# Nanobody design review: an Amycolatopsis anti-sigma factor antagonist

The target is an anti-sigma factor antagonist from Amycolatopsis.

Target sequence: MIEGPPARVNFALELTSTGAATVLKAIGEIDASVSGELRDRLAAAIEAGAPVLADLSEVTFCDSTGLTALIHAHRAAVAAGTRFVLVTKQRAVLRPISLLGLAEILEIHPDVEAARTALG

Starting nanobody, numbered sequentially along the chain: QVQLQESGGGLVQAGGSLRLSCTTSGLTFSIKELSWFRQAPGEEREFVGAILLKFDITDYADSVKGRFTISRDNAKNTFYLQMNSLKTEDTAVYYCAADTGRSFSDNDDAEYWGQGTQVTVSS

Modelled complex:
Amino acid sequence: MIEGPPARVNFALELTSTGAATVLKAIGEIDASVSGELRDRLAAAIEAGAPVLADLSEVTFCDSTGLTALIHAHRAAVAAGTRFVLVTKQRAVLRPISLLGLAEILEIHPDVEAARTALG
Amino acid sequence: QVQLQESGGGLVQAGGSLRLSCTTSGLTFSIKELSWFRQAPGEEREFVGAILLKFDITDYADSVKGRFTISRDNAKNTFYLQMNSLKTEDTAVYYCAADTGRSFSDNDDAEYWGQGTQVTVSS
């Protein structure tokens, strides 16, 4: 019996609250089958009011639905006055962000430590 | 427009090292990714590695990871491919390529291309 989240072949989502920030870690591939859950979890974390860190450091694929979820979270964070930051060094995530000009909008840090420092 | 010119190719013995250069000119500030590709005779062009300029992040094909390193010198508008521990199967024409985000391309294609430089690794 698997006791963790339901087995999805290529995706996991873990939420941790540190008192200073909510960290939502995504692992694996982000596509249309999971992007709705990602969007909804980010929105809920942003609504709670603490800074939100989306840890994408173990995301190996991100399609347009995943990028849309991140943009939606950014917009929700601006509307709520909440800090929203991304953590990743994965080219699979950073390349579409860069080529679509989203690097000027989304706050991105190379690792969790850098992101926590930026959040103060 | 972006223009790219490779240099530094040549003949090298297996186990040796070689550094390729890619000099960029034109609208170089618009480059978002600089990539290296290679093509051996009779084979399809193969991705070697890339650097995303905004983030200073590099990525490499598994076949060269740990042996090849991409770097840059912004003052000279030049990118480098340092190739170490060369193998005979690394023999190919090497191309640098650039993307500015004006058209979407996948890993096996790019917006702008150099003319290529020959690397020959002898046993």
């Amino acid at each position: 019996m698997i006791e963790g989240p339901p087995a999805r072949v290529n995706f996991a989502l873990e939420l941790t609250s540190t008192g200073a920030a909510t960290v939502l870690k995504a692992i694996g591939e982000i596509d249309a089958s999971v992007s709705g859950e990602l969007r909804d979890r980010l929105a809920a974390a942003i609504e709670a009011g603490a800074p939100v860190l989306a840890d994408l450091s173990e995301v190996t694929f991100c399609d347009s639905t995943g990028l849309t979820a991140l943009i939606h979270a950014h917009r929700a964070a601006v509307a709520a006055g909440t800090r929203f930051v991304l953590v990743t060094k994965q080219r699979a995530v950073l390349r579409p962000i860069s080529l679509l000009g989203l690097a000027e909008i989304l706050e991105i840090h190379p690792d969790v430590e850098a992101a926590r420092t930026a959040l103060g | 427009q972006v223009q790219l010119q490779e240099s530094g190719g040549g003949l090298v013995q297996a186990g040796g090292s070689l550094r390729l250069s890619c000099t960029t000119s034109g609208l170089t500030f618009s480059i978002k990714e600089l990539s290296w590709f290679r093509q051996a005779p009779g084979e399809e062009r193969e991705f070697v590695g890339a650097i995303l300029l905004k983030f200073d992040i590099t990525d490499y094909a598994d076949s060269v990871k740990g042996r090849f390193t991409i770097s840059r010198d912004n003052a000279k508008n030049t990118f480098y491919l340092q190739m170490n521990s060369l193998k005979t199967e690394d023999t190919a024409v090497y191309y640098c390529a650039a993307d500015t985000g004006r058209s979407f391309s996948d890993n096996d294609d790019a917006e702008y291309w150099g003319q290529g430089t020959q690397v020959t690794v002898s046993s």

All structures and binding outcomes described here are computed predictions, not laboratory measurements.

## 1. K32A, K54Y and D106N

This variant combines K32A in CDR1, K54Y in CDR2 and D106N in CDR3, and the predicted effect is negative. The binder's Lys32 rests against target Leu99, whereas alanine only grazes Ser98 and Leu99. Tyrosine at 54 keeps the lysine's contact with target Ala103 but cannot form its salt bridge to Glu104. The binder's Ile57 also loses contact with target Lys89.

Asn106 gains a backbone hydrogen bond to target Arg95, which aspartate hardly reaches. The missing salt bridge is a plausible cost, although no substitution is tested alone. The starting sequence remains the working design.

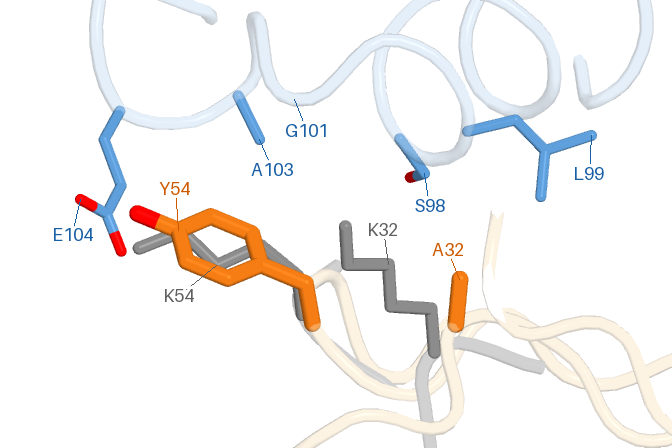
K54Y and K32A near target Ser98, Leu99, Ala103 and Glu104, with old side chains in gray, new ones in orange and target residues in blue. Throughout, dashed lines are the polar contacts of just the one model drawn; the text counts only contacts that most of the models share.

## 2. K32A and S105T

Pairing K32A with S105T in CDR3 leaves computed binding about the same. Alanine again gives up most of the contact with target Leu99. Threonine retains serine's hydroxyl group, and it preserves both the backbone and side-chain hydrogen bonds to target Arg95.

Unless the substitutions offset each other, Lys32 contributes little, which would point to position 54 or 106 as the source of the previous loss. Neither change is kept.

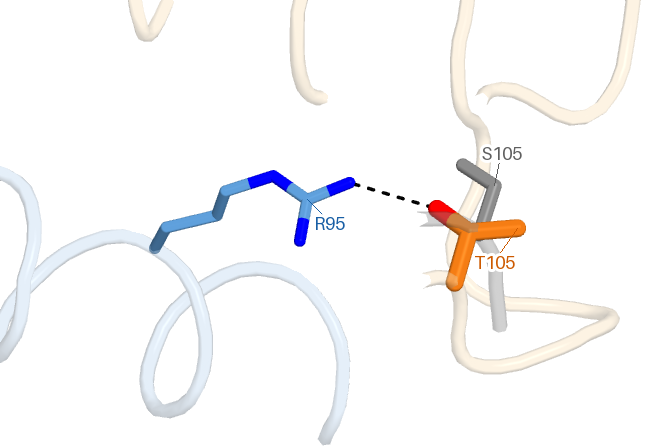
S105T beside target Arg95.

## 3. K32Y, L52K and D59G

With K32Y in CDR1 and both L52K and D59G in CDR2, computed binding goes down sharply. The variant cannot be placed reliably on the target, so only the old contacts offer clues.

The binder's Leu52 lies against Arg91, Leu94 and Arg95 on a target helix, and its Asp59 also meets Arg91. Lysine at 52 would bring positive charge between those arginines just as glycine removes a nearby negative one. Repulsion is a reasonable guess, but a bulky tyrosine beside target Leu99 could also contribute. The working design stands.

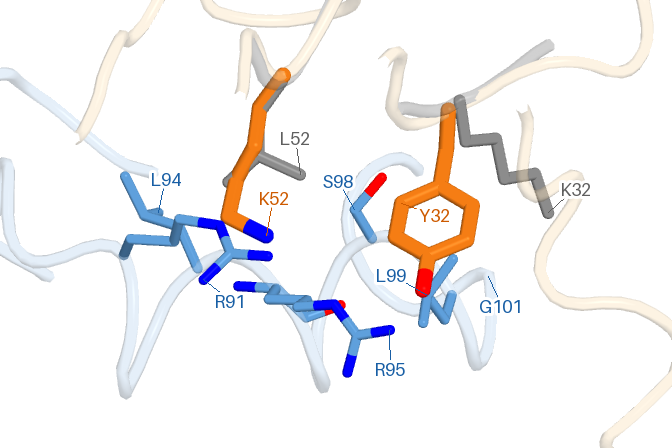
K32Y and L52K laid onto the earlier design's pose, near target Arg91, Leu94, Arg95 and Leu99.

## 4. F55H and N107D

F55H in CDR2 together with N107D in CDR3 is computed to be strongly unfavorable, and the binding geometry becomes uncertain. In the working design, Phe55 occupies a hydrophobic patch formed by target Leu94, Ala103 and Ile108. Histidine is smaller and more polar, and probably suits that patch poorly.

The binder's Asn107 hydrogen-bonds to target Arg91. Aspartate would seem a natural partner for arginine, so suspicion leans toward position 55, though this pairing cannot settle it. Both are set aside.

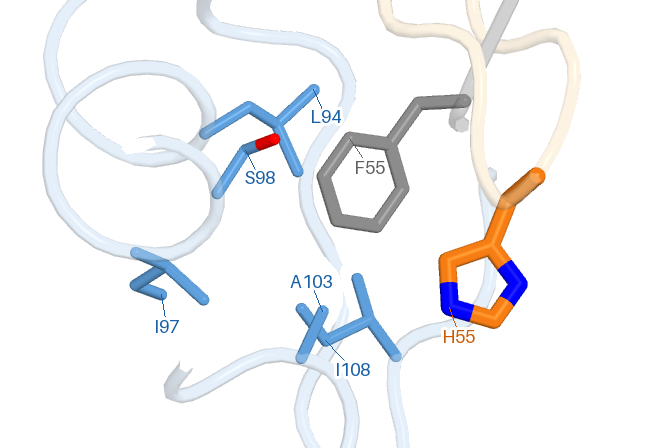
F55H among target Leu94, Ile97, Ser98, Ala103 and Ile108.

## 5. F104Y and D106G

The CDR3 substitutions F104Y and D106G give a predicted gain. The binder's Phe104 has no consistent contact with the target, while Tyr104 settles against target Pro96 and Leu99. Gly106 makes a backbone hydrogen bond to target Arg95, where aspartate is only marginally in contact.

Glycine's flexibility may let the loop approach the helix and bring the ring onto its nonpolar surface. Asn106 makes the same kind of bond in variant 1, so that bond alone does not guarantee a gain. Both substitutions enter the working design, with their separate contributions unresolved.

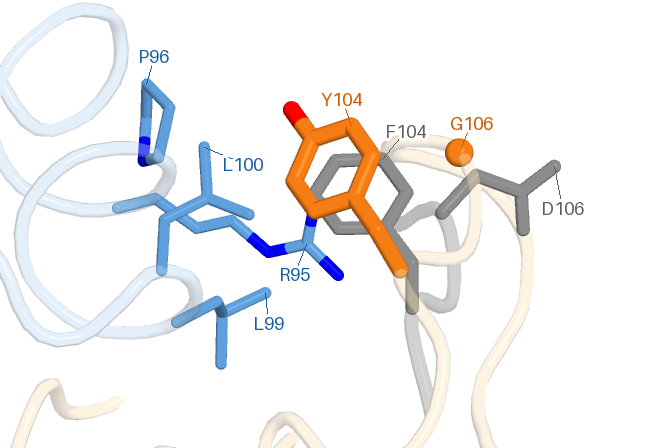
F104Y and D106G with target Arg95, Pro96, Leu99 and Leu100.

## 6. F55L

On its own, F55L has a strongly negative predicted effect. Phe55 in the working design contacts target Leu94, Ser98, Ala103 and Ile108, but with leucine no dependable arrangement of the complex emerges.

Leucine is hydrophobic too, so that property is apparently not enough. The site seems to need the size and flat shape of the phenyl ring, a reading that also fits the histidine variant. Phe55 stays.

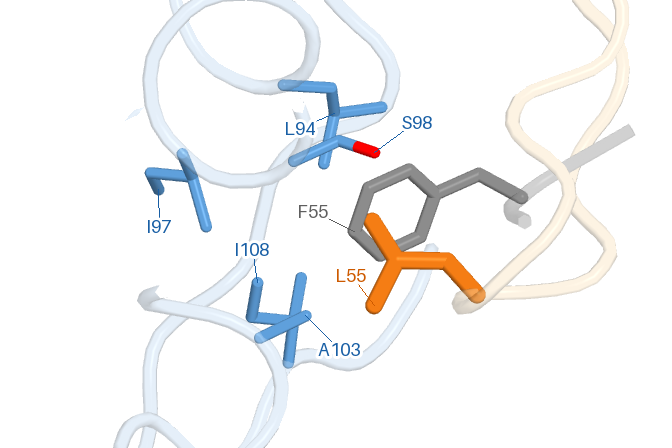
F55L with target Leu94, Ile97, Ser98, Ala103 and Ile108.

## 7. Y104K

Computed binding goes down with Y104K. The tyrosine's contacts with target Pro96 and Leu99 disappear, and lysine finds no lasting partner. A flexible, charged chain is a poor match for this nonpolar surface, and its positive charge may be unwelcome near target Arg95. The working design keeps Tyr104.

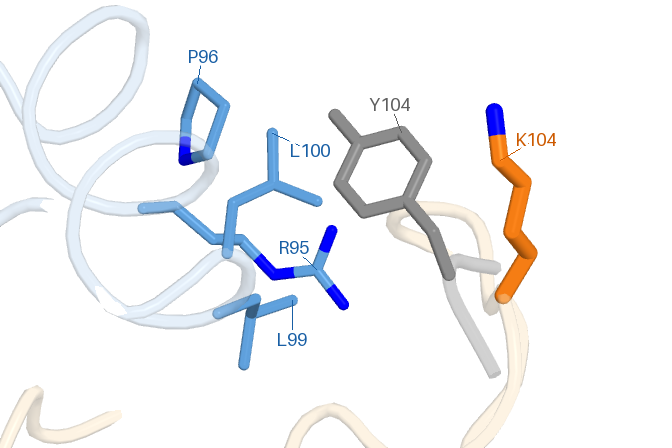
Y104K near target Arg95, Pro96, Leu99 and Leu100.

## 8. E33N and S105Y

Combining E33N in CDR1 with S105Y in CDR3 brings a large predicted loss and leaves the binder's placement in doubt. Its Glu33 forms salt bridges with target Arg91 and Arg95, which a shorter, neutral asparagine cannot reproduce.

Ser105 bonds to target Arg95 through its backbone. Tyrosine could do so in principle, but its bulk may displace the loop. Either change might be responsible, and neither is carried forward.

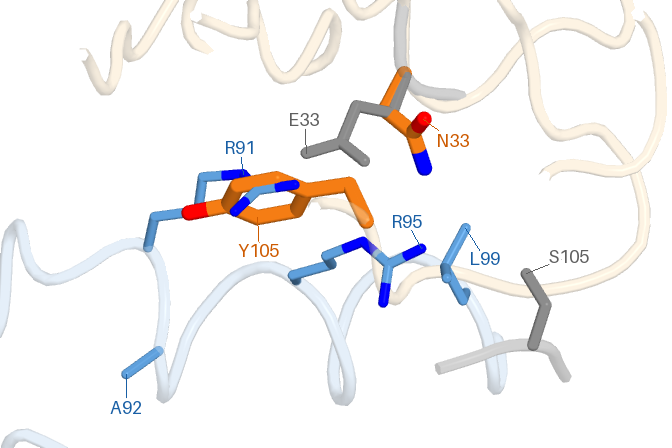
S105Y and E33N laid onto the earlier design's pose, with target Arg91, Ala92, Arg95 and Leu99.

## 9. I57S, S105T and N107P

For I57S in CDR2 with S105T and N107P in CDR3, the predicted effect is positive. Thr105 keeps the backbone hydrogen bond to target Arg95 and adds a side-chain bond that serine lacks in the working design. Asn107, by now bonded to Arg95, gives way to a proline whose backbone bonds to target Arg91. Proline may also stiffen the loop in a useful shape.

Some packing is lost: Ser57 only brushes target Lys89 and Leu94, which isoleucine lies against, and the binder's Leu52 parts from Arg91. The CDR3 changes may outweigh this, although S105T shows no benefit in variant 2's combination. All three join the working design.

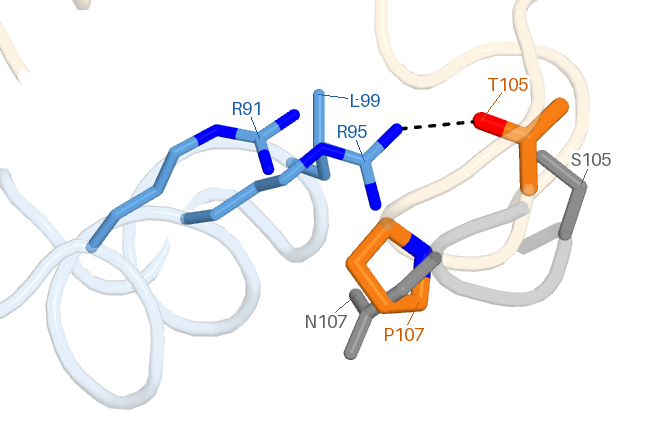
S105T and N107P with target Arg91, Arg95 and Leu99.

## 10. E33I

The single substitution E33I is computed to be highly unfavorable. Isoleucine still touches target Arg95 and reaches Ser98 and Leu99, but the salt bridges to Arg91 and Arg95 are gone. Elsewhere, the binder's Asp99 gains contact with target Leu99, while its Lys32 loses that residue and its Ala50 loses Arg91.

Added nonpolar contact apparently cannot replace a carboxylate paired with these arginines. Loss of the same charge could explain variant 8. Glu33 is retained.

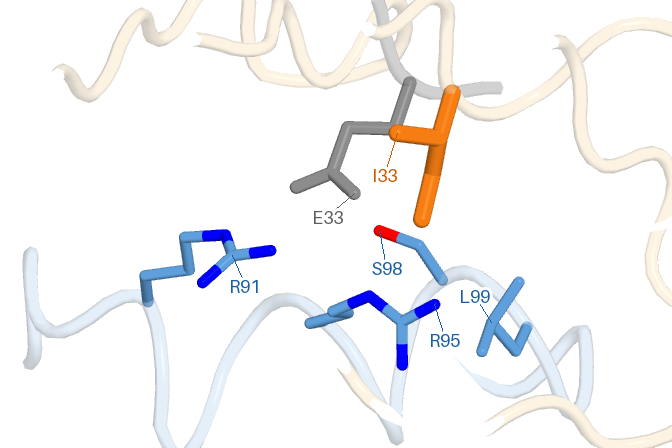
E33I with target Arg91, Arg95, Ser98 and Leu99.

## 11. D59E and Y104N

D59E with Y104N produces essentially no change in computed binding. The longer glutamate keeps aspartate's contact with target Arg91 and adds a hydrogen bond to its backbone. Asparagine gives up the contacts that Tyr104 now makes with target Leu99 and Leu100.

A gain and a loss may cancel. Alternatively, the ring may be less important than variant 7 suggests, with lysine's charge causing much of that penalty. The working design is unchanged.

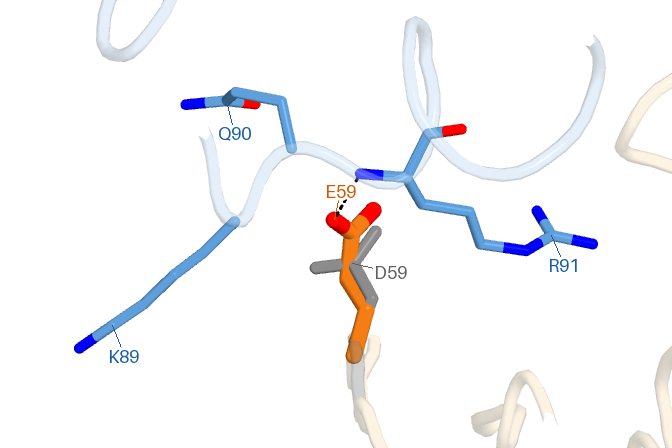
D59E beside target Lys89, Gln90 and Arg91.

## 12. F55L and G101F

A large predicted loss follows when F55L is paired with G101F in CDR3, and the model finds no trustworthy position for the binder. Phe55's fit against target Leu94, Ala103 and Ile108 is again removed. The binder's Gly101 only skims target Leu99, and a ring there might either add contact or crowd the loop.

Since F55L alone is already very damaging, this shows only that G101F does not rescue it. Both are dropped.

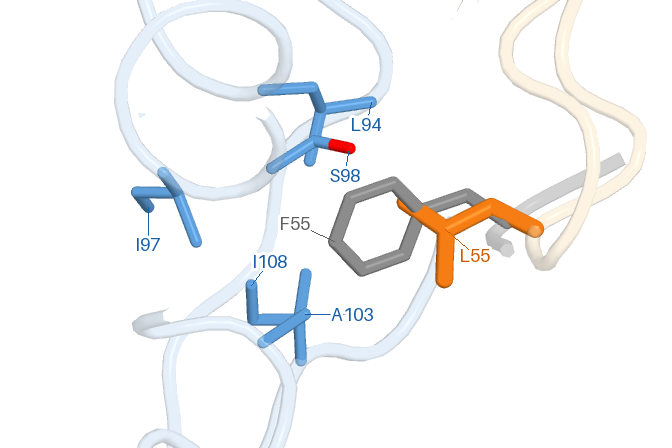
F55L laid onto the earlier design's pose, among target Leu94, Ile97, Ala103 and Ile108.

## 13. E33P, L52R and F55Q

E33P, L52R and F55Q together send computed binding steeply down, with no well-defined complex to inspect. Proline removes the charge that pairs with target Arg91 and Arg95. Arginine puts a positive group where Leu52 meets target Leu94 and Arg95, and glutamine offers a polar amide to Phe55's hydrophobic patch.

Replacing Glu33 or Phe55 alone is already costly, so this says little about position 52 itself. None is adopted.

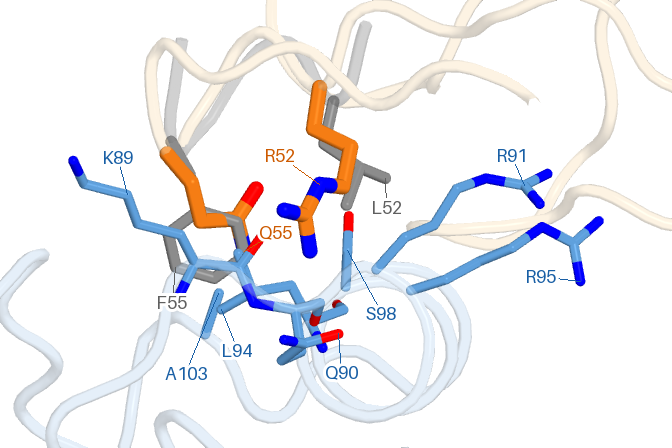
F55Q and L52R laid onto the earlier design's pose, near target Arg91, Leu94, Arg95 and Ala103.

## 14. L52F

L52F is computed to be favorable. Phenylalanine keeps leucine's contacts with target Leu94 and Arg95 and extends to Arg91. A broad, uncharged ring probably suits this spot because it can cover the leucine and lie along the arginine side chains without repelling them.

Other contacts shift as well. The binder's Lys32 reaches target Ser98, its Asp59 bonds to the backbone of Arg91, and its Asp99 meets Leu99. Its Ala50 loses Arg91, and Thr105 loses the side-chain bond to Arg95. Phe52 becomes part of the working design.

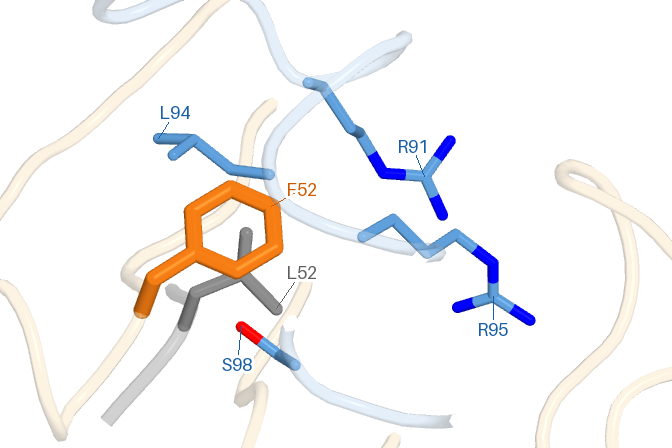
L52F with target Arg91, Leu94, Arg95 and Ser98.

## 15. D99G

The predicted effect of D99G in CDR3 is strongly negative, and the binding mode is no longer reliably defined. The binder's Asp99 forms a salt bridge with target Arg95 and rests against Leu99, and glycine has no side chain to do either. The lost charge pairing is the likely cause, though extra loop flexibility may contribute. Asp99 stays.

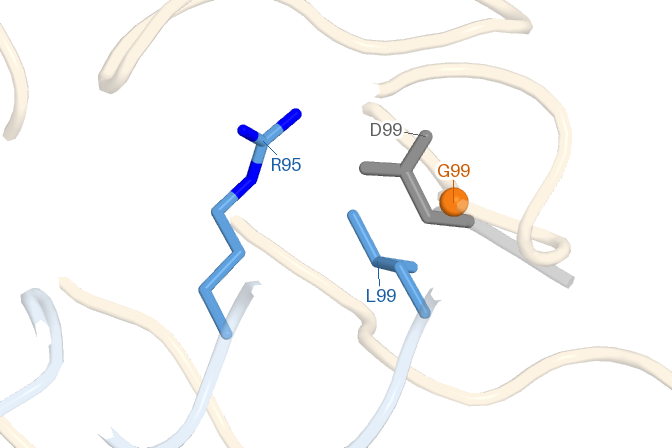
D99G beside target Arg95 and Leu99.

## The resulting design

The best design is variant 14, which carries L52F, I57S, F104Y, S105T, D106G and N107P. Its computed binding is far better than that of the starting nanobody, and its interface is predicted with confidence.

Final sequence: QVQLQESGGGLVQAGGSLRLSCTTSGLTFSIKELSWFRQAPGEEREFVGAIFLKFDSTDYADSVKGRFTISRDNAKNTFYLQMNSLKTEDTAVYYCAADTGRSYTGPDDAEYWGQGTQVTVSS

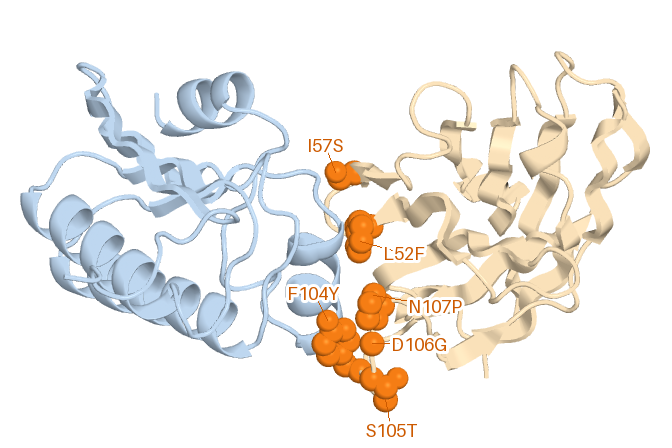
The whole final complex, with the target in pale blue, the binder in pale orange and side chains that differ from the start as orange spheres.

## What this target wants from a binder

The predictions favor acidic side chains facing the target's helical arginines: binder Glu33 against Arg91 and Arg95, and binder Asp99 against Arg95. They also favor phenylalanine at binder position 55, against target Leu94, Ile97, Ala103 and Ile108, and at 52, across Arg91, Leu94 and Arg95.

In CDR3, the favored arrangement has Gly106, Pro107 and Asp109 making backbone hydrogen bonds to those arginines, while Tyr104 covers target Arg95, Pro96, Leu99 and Leu100. The evidence here comes mostly from combined substitutions. Binder Lys54 is worth keeping for its salt bridge to target Glu104, though it is never tested alone. Positions 32 and 57 appear to tolerate smaller residues, 59 either acid, and 105 serine or threonine.

The predictions argue most strongly against removing the charge at 33 or 99 and against replacing Phe55, even with leucine. They also disfavor lysine at 104 and, less certainly, a positive side chain at 52.